# Substitutions in a minibinder against a HigA family antidote protein

The target was an addiction module antidote protein of the HigA family, from the Terrabacteria group.

Target sequence: MATSVPIRPGIAVPPGETLAEELEARGLTQRALALRIGKSSRVVNAICRGERAINADTALALESALDGLSAEFWLRLQSDYDLTVARLRARTGKAVS

Starting minibinder: MSKKERALIKFEYLYIAAGGNDEKTVIPIFERVGKKAGISKEETKELIEYVKEQARNGNYEFPLQ

Predicted starting complex, target first:
Amino acid sequence: MATSVPIRPGIAVPPGETLAEELEARGLTQRALALRIGKSSRVVNAICRGERAINADTALALESALDGLSAEFWLRLQSDYDLTVARLRARTGKAVS
Amino acid sequence: MSKKERALIKFEYLYIAAGGNDEKTVIPIFERVGKKAGISKEETKELIEYVKEQARNGNYEFPLQ
């Protein structure tokens, strides 16, 4: 039986939560990060609040700005979140087509 | 859901996202996550070892490979 790439059922954790925690740990404001990655503070804030997905372009920029965390790390977090949300919706009988 | 269970959920998705290969980078993150979740340092170490054991047993599938 293959349990593909699931986050534990019942909880979907947006990658922006991890991003916000990393900024705090590194002493970076959202504005400082926005400047580093060439995005507006509004975009960074939306990502941190889980309202905006991390796409490949942003993931590469985060890799450059946040030493030690690869673009693949951010994209995998996003993918796991998206799948978890879709699976939770399918569990309630809602179609995602 | 307990504090320990919530922390474990975050540990697992972070470990899987790192591909199981970036332990040096991800372990300090686990320590901060555990502290923020309100679990003890000993509980954090226990969860880290649990996740590593699950990975060794093949209980996680790593995307992108």

All structures and outcomes here were computational predictions, and none was measured in a laboratory.

## 1. Position 63

With leucine in place of the binder's Pro63, predicted affinity fell. The proline, in helix 4, had rested against target Arg76. The mutant could not be placed reliably on the target, leaving the cause uncertain, and the starting design remained the incumbent.

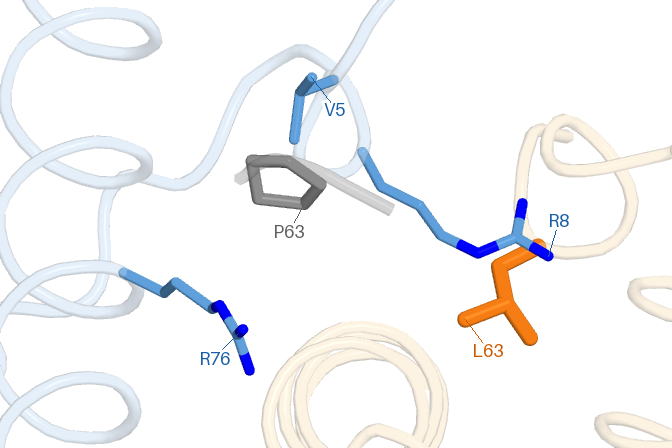
Leucine in place of Pro63, overlaid on the earlier pose near target Val5, Arg8 and Arg76, with the old side chain gray, the new one orange and target residues blue. These views use one predicted model apiece and draw its polar contacts as dashes; a bond that most other predictions lack is treated as absent in the text.

## 2. Positions 6 and 21

Tyrosine in place of Arg6 and serine in place of Asn21 were together predicted to be beneficial, and this mutant became the incumbent. Neither original residue had held a steady contact, nor did the new serine in its loop. Tyr6, in helix 1, lay against target Ile11 and hydrogen-bonded to target Glu17. Its pairing of a nonpolar ring with a hydroxyl plausibly suited that mixed surface, though the substitutions were not separated here.

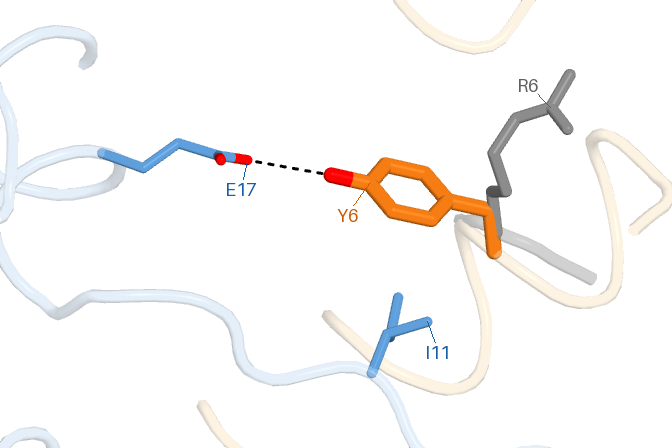
Tyrosine in place of Arg6, with target Ile11 and Glu17.

## 3. Positions 13, 18, 33 and 65

This mutant had phenylalanine in place of Tyr13, proline in place of Ala18, alanine in place of Val33 and isoleucine in place of Gln65. Predicted affinity fell sharply, and no trustworthy binding geometry emerged. Tyr13 had contacted target Val13 and Leu77 and hydrogen-bonded to target Thr18; the other three had only grazed the target. Removing the hydroxyl or straining helix 1 with proline could each have contributed.

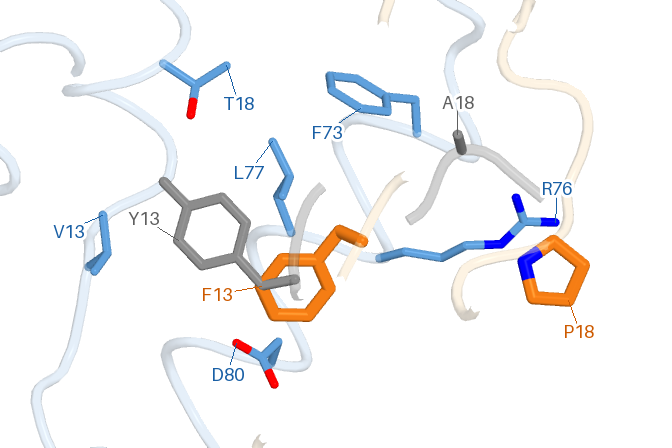
Phenylalanine in place of Tyr13 and proline in place of Ala18, overlaid on the earlier pose near target Val13, Thr18, Phe73 and Leu77.

## 4. Positions 1 and 21

The predicted effect of phenylalanine in place of Met1 and alanine in place of Ser21 was negative. Methionine had touched target Pro9 and Ile11, whereas the stiffer ring reached only Ile11. Position 21 still made no steady contact, but nearby binder Thr25 lost its hydrogen bond to the backbone of target Gly68. Either substitution could have been responsible.

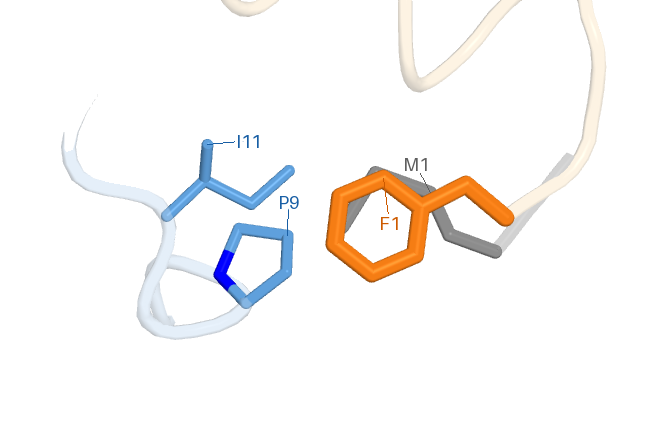
Phenylalanine in place of Met1, with target Pro9 and Ile11.

## 5. Position 29

Methionine in place of Ile29 raised predicted affinity and was carried forward. In helix 2, isoleucine had met target Glu22 and Leu69, while methionine kept only Glu22. The contacts did not explain the gain, although an unbranched, flexible side chain may have fitted more comfortably.

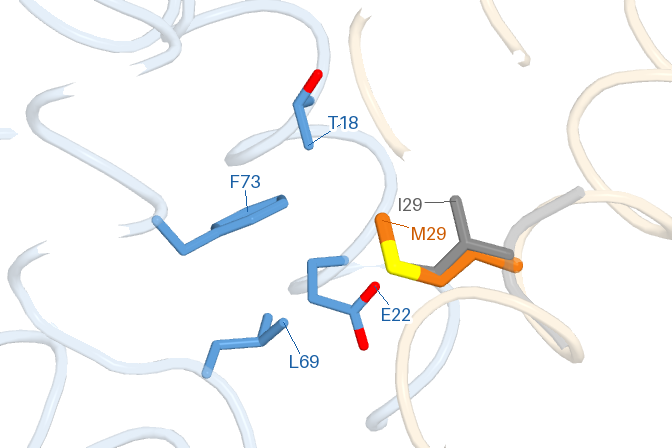
Methionine in place of Ile29, with target Thr18, Glu22, Leu69 and Phe73.

## 6. Positions 12, 13, 14 and 17

Helix 1 received lysine in place of Glu12, arginine in place of Tyr13, valine in place of Leu14 and glycine in place of Ala17. The mutant was predicted to bind much more weakly. The binder shifted, and positions 13, 14 and 17 all lost touch with target Leu77. Val14 only brushed target Phe73, and Gly17 kept just a backbone hydrogen bond to target Arg76. The smaller side chains probably left this hydrophobic patch poorly covered.

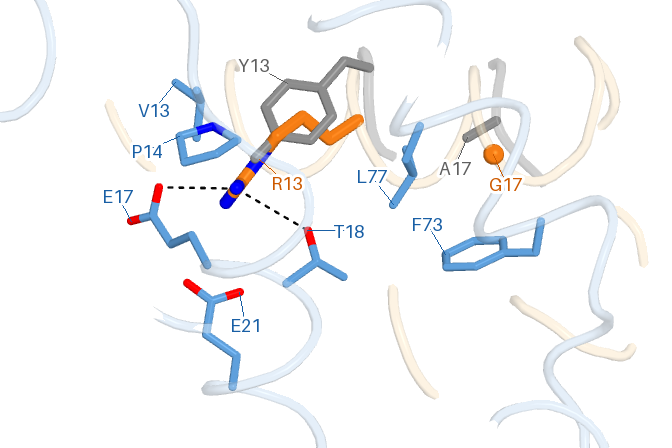
Arginine in place of Tyr13 and glycine in place of Ala17, with target Val13, Phe73 and Leu77.

## 7. Positions 6 and 14

Phenylalanine in place of Tyr6, combined with isoleucine in place of Leu14, was predicted to be deleterious. Without the hydroxyl, position 6 lost both its bond to target Glu17 and its contact with target Ile11. Ile14 retained target Phe73 but gave up target Thr18 and Leu77, perhaps because branching near the backbone shortened its reach. Both substitutions were conservative, yet both shed contacts.

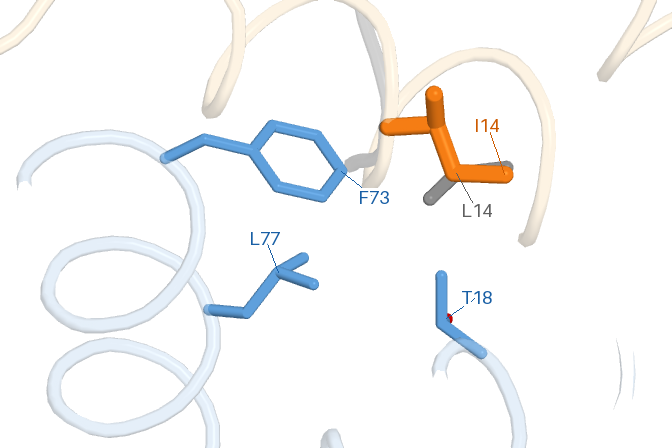
Isoleucine in place of Leu14, with target Thr18, Phe73 and Leu77.

## 8. Positions 12, 25, 29 and 32

Predicted affinity dropped steeply with aspartate in place of Glu12, leucine in place of Thr25, lysine in place of Met29 and tyrosine in place of Arg32. The binder moved, and the salt bridge to target Glu22 passed from Arg32 to Lys29. This put a charged residue against target Leu69, a possibly costly arrangement. Leu25 lost threonine's contact with that leucine and its hydrogen bond to target Gly68.

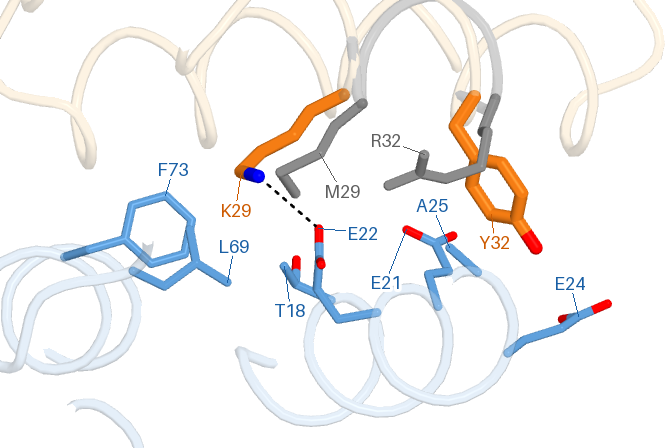
Lysine in place of Met29 and tyrosine in place of Arg32, with target Glu21, Glu22, Ala25 and Leu69.

## 9. Position 63

Leucine in place of Pro63, now tested on the updated incumbent, again lowered predicted affinity. Neither residue held a steady contact in this setting. Elsewhere, binder Leu14 lost target Leu77 while binder Tyr6 and Met29 gained contacts, so the interface offered no clear explanation.

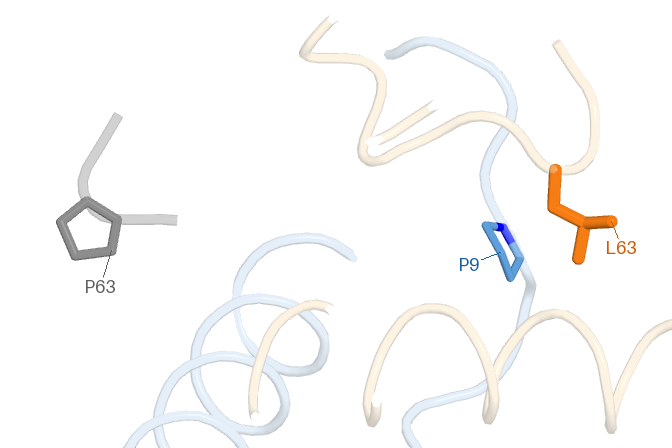
Leucine in place of Pro63, with the old binder overlaid on the new pose and target Pro9 drawn.

## 10. Positions 19, 25, 62 and 63

This mutant combined proline in place of Gly19, valine in place of Thr25, glutamate in place of Phe62 and leucine in place of Pro63. It was predicted to bind more tightly and became the incumbent.

In the shifted pose, Pro19 made a backbone hydrogen bond to target Arg76 and may have stiffened its loop. Val25 gave up threonine's hydrogen bond but stayed against target Gly68 and Leu69, a reasonable setting for a nonpolar group. Binder Tyr6 extended to target Val13, and binder Tyr13 bonded to target Thr84, although binder Asp22 lost its bonds to target Ser70. Positions 62 and 63 made no steady contact. No single substitution could be credited, least of all Leu63, which had twice been unfavorable alone.

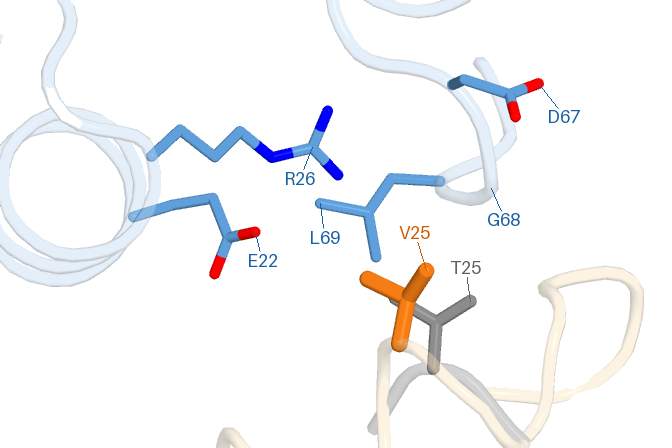
Valine in place of Thr25, with target Asp67, Gly68 and Leu69.

## 11. Position 6

Restoring arginine in place of Tyr6 was predicted to be severely damaging. Arginine still touched target Ile11 and formed a salt bridge with target Glu17, but lacked the ring's snug contact with target Val13 and Glu17. This isolated substitution suggested that an exposed charge pair was worth less here than an aromatic ring with a hydrogen bond.

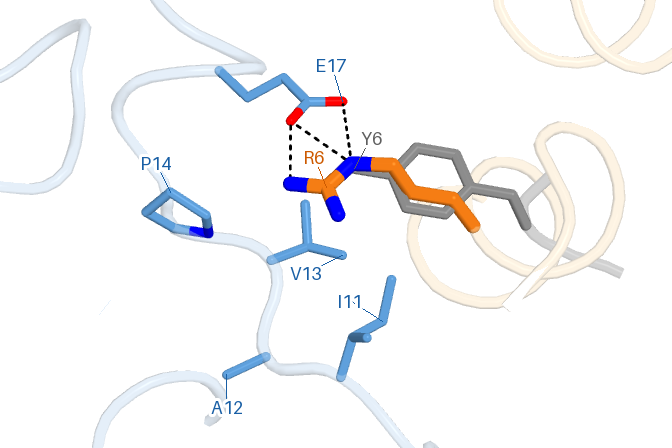
Arginine in place of Tyr6, with target Ile11, Val13 and Glu17.

## 12. Positions 13 and 26

With arginine in place of Tyr13 and isoleucine in place of Val26, the predicted effect was negative. Arg13 formed a salt bridge with target Asp80 but surrendered tyrosine's contact with target Val13 and hydrogen bond to target Thr84. The larger Ile26 reached target Phe73, while binder Tyr6 lost some of its packing. The cost could not be assigned to either substitution.

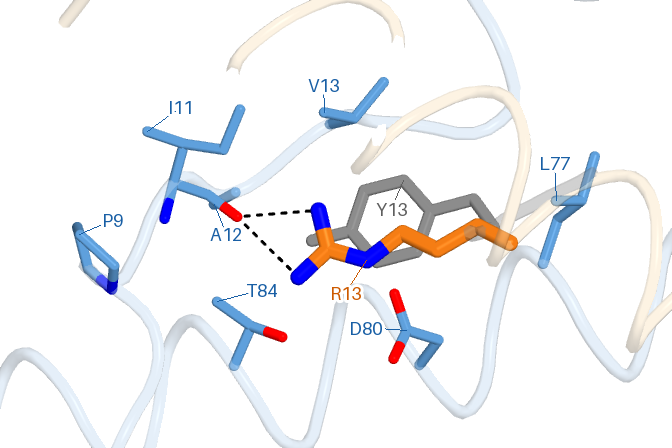
Arginine in place of Tyr13, with target Val13, Asp80 and Thr84.

## 13. Positions 17, 22, 59 and 60

A large fall in predicted affinity followed proline in place of Ala17, glutamate in place of Asp22, valine in place of Asn59 and phenylalanine in place of Tyr60. The pose changed, and Pro17 lost alanine's contacts with target Phe73 and Leu77 and its backbone bond to target Arg76, possibly by distorting helix 1. The longer Glu22 brought negative charge near target Asp67, a likely repulsion. Positions 59 and 60 had little or no contact either way.

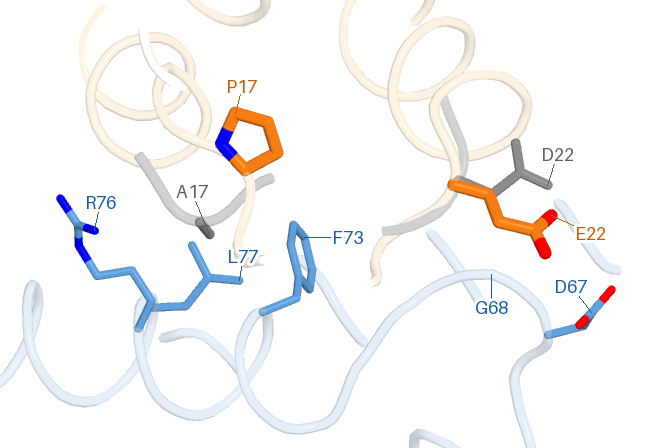
Proline in place of Ala17 and glutamate in place of Asp22, with target Asp67, Gly68, Phe73, Arg76 and Leu77.

## 14. Positions 14, 17, 19 and 62

Tyrosine in place of Leu14, leucine in place of Ala17, aspartate in place of Pro19 and arginine in place of Glu62 were jointly predicted to be strongly deleterious. Tyr14 hydrogen-bonded to target Thr18, Leu17 reached target Ile7, and Asp19 formed a salt bridge with target Arg76. However, the binder shifted, separating its Tyr6 from target Ile11, its Tyr13 from target Thr84 and its Ser21 from target Leu69. Extra bulk at 14 and 17 may have pushed it out of position.

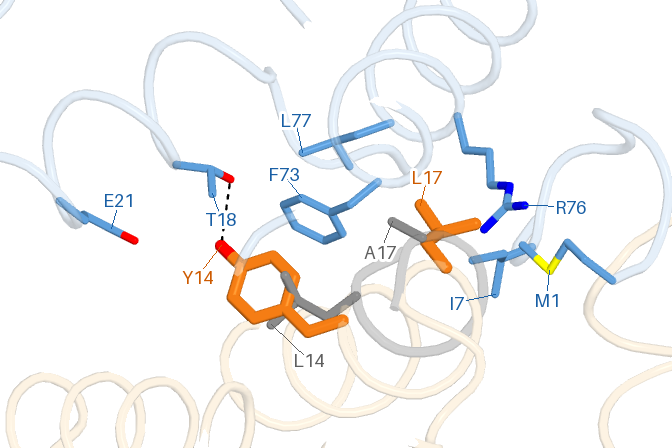
Leucine in place of Ala17 and tyrosine in place of Leu14, with target Ile7, Thr18, Phe73 and Leu77.

## 15. Position 16

Asparagine in place of Ile16 was predicted to be neutral, so the incumbent stood. Isoleucine had only skimmed target Arg76 and Asp80, whereas asparagine hydrogen-bonded to Asp80. The new bond may simply have replaced bonds to water.

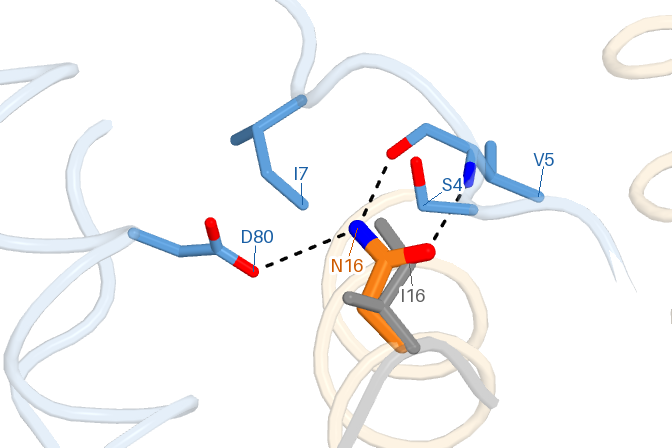
Asparagine in place of Ile16, with target Val5, Ile7 and Asp80.

## 16. Position 60

Leucine in place of Tyr60 left predicted affinity essentially unchanged and was not adopted. Neither side chain in helix 4 engaged the target steadily, consistent with a permissive position.

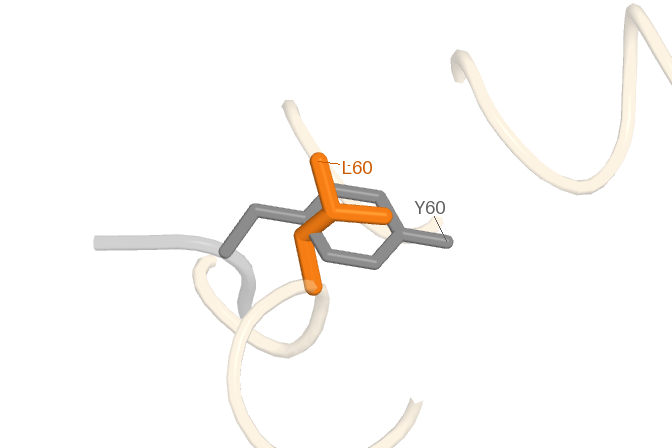
Leucine in place of Tyr60, with the old binder overlaid on the new pose and no target residue close enough to draw.

## 17. Positions 9, 13, 21 and 63

With leucine in place of Ile9, alanine in place of Tyr13, glutamate in place of Ser21 and phenylalanine in place of Leu63, the binder was predicted to bind far more weakly. Leu9 kept target Ile11, and position 63 stayed uninvolved. Ala13 was too short to retain tyrosine's hold on target Val13, Asp80 and Thr84. Glu21 preserved the hydrogen bonds to target Ser70 and added a salt bridge to target Arg76, but neighboring binder Asp22 let go of target Gly68. These losses probably outweighed the new bridge.

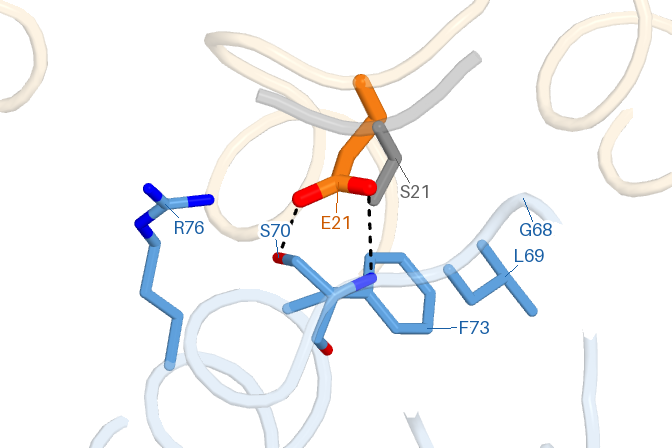
Glutamate in place of Ser21, with target Gly68, Ser70, Phe73 and Arg76.

## 18. Positions 13 and 50

Arginine in place of Tyr13 and tryptophan in place of Tyr50 were predicted to be tolerated, without displacing the incumbent. Arg13 again traded target Val13 and Thr84 for a salt bridge to target Asp80, while position 50, in helix 3, merely grazed the target before and after. Arginine could thus be accommodated, hinting that mutant 12's decline involved Ile26, unless Trp50 compensated here.

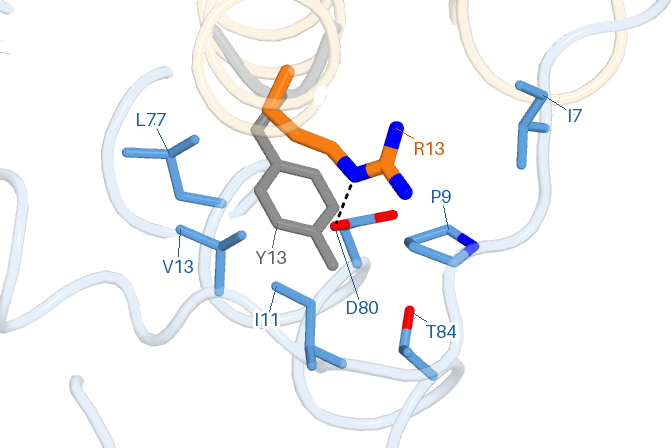
Arginine in place of Tyr13, with target Val13, Asp80 and Thr84.

## What the predictions favored

Mutant 10 was the best design overall, with much higher predicted affinity than the start and a confidently modelled interface. It carried Tyr6, Pro19, Ser21, Val25, Met29, Glu62 and Leu63.

Final sequence: MSKKEYALIKFEYLYIAAPGSDEKVVIPMFERVGKKAGISKEETKELIEYVKEQARNGNYEELLQ

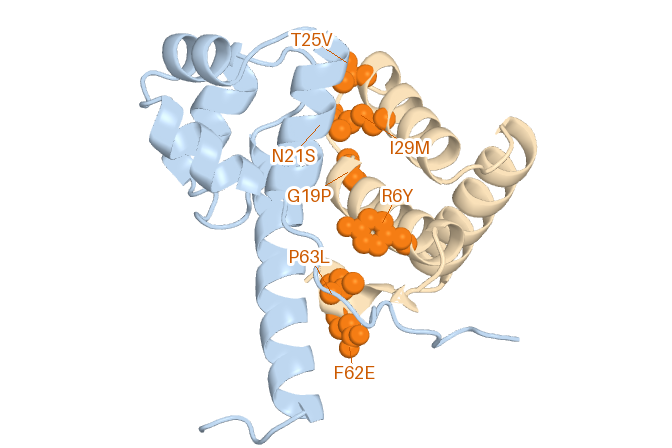
The final complex, with the target pale blue, the binder pale orange and side chains that differ from the start as orange spheres.

On helix 1, the predictions most clearly favored tyrosine at binder position 6, covering target Ile11 and Val13 and bonding to Glu17. Position 13 suited a long side chain with a polar tip near target Asp80. Binder Leu14 and the small Ala17 covered target Phe73, with alanine also meeting Leu77.

In the following loop, binder Pro19, Ser21 and Asp22 hydrogen-bonded to target Arg76, Ser70 and Gly68, respectively. Helix 2 offered nonpolar Val25 and Met29 to target Leu69. The binder's positively charged Lys10, Arg32 and Lys36 paired with target Glu17, Glu21 and Glu22, though none was varied alone.

The predictions disfavored arginine at binder position 6 and, taken alone, leucine at 63. With less certainty, because the substitutions came in groups, they argued against proline in helix 1, resizing positions 14 and 17, alanine at 13, charge at 29 and a longer acid near target Asp67. A new salt bridge or hydrogen bond was often not enough to raise predicted affinity, especially when existing packing was lost.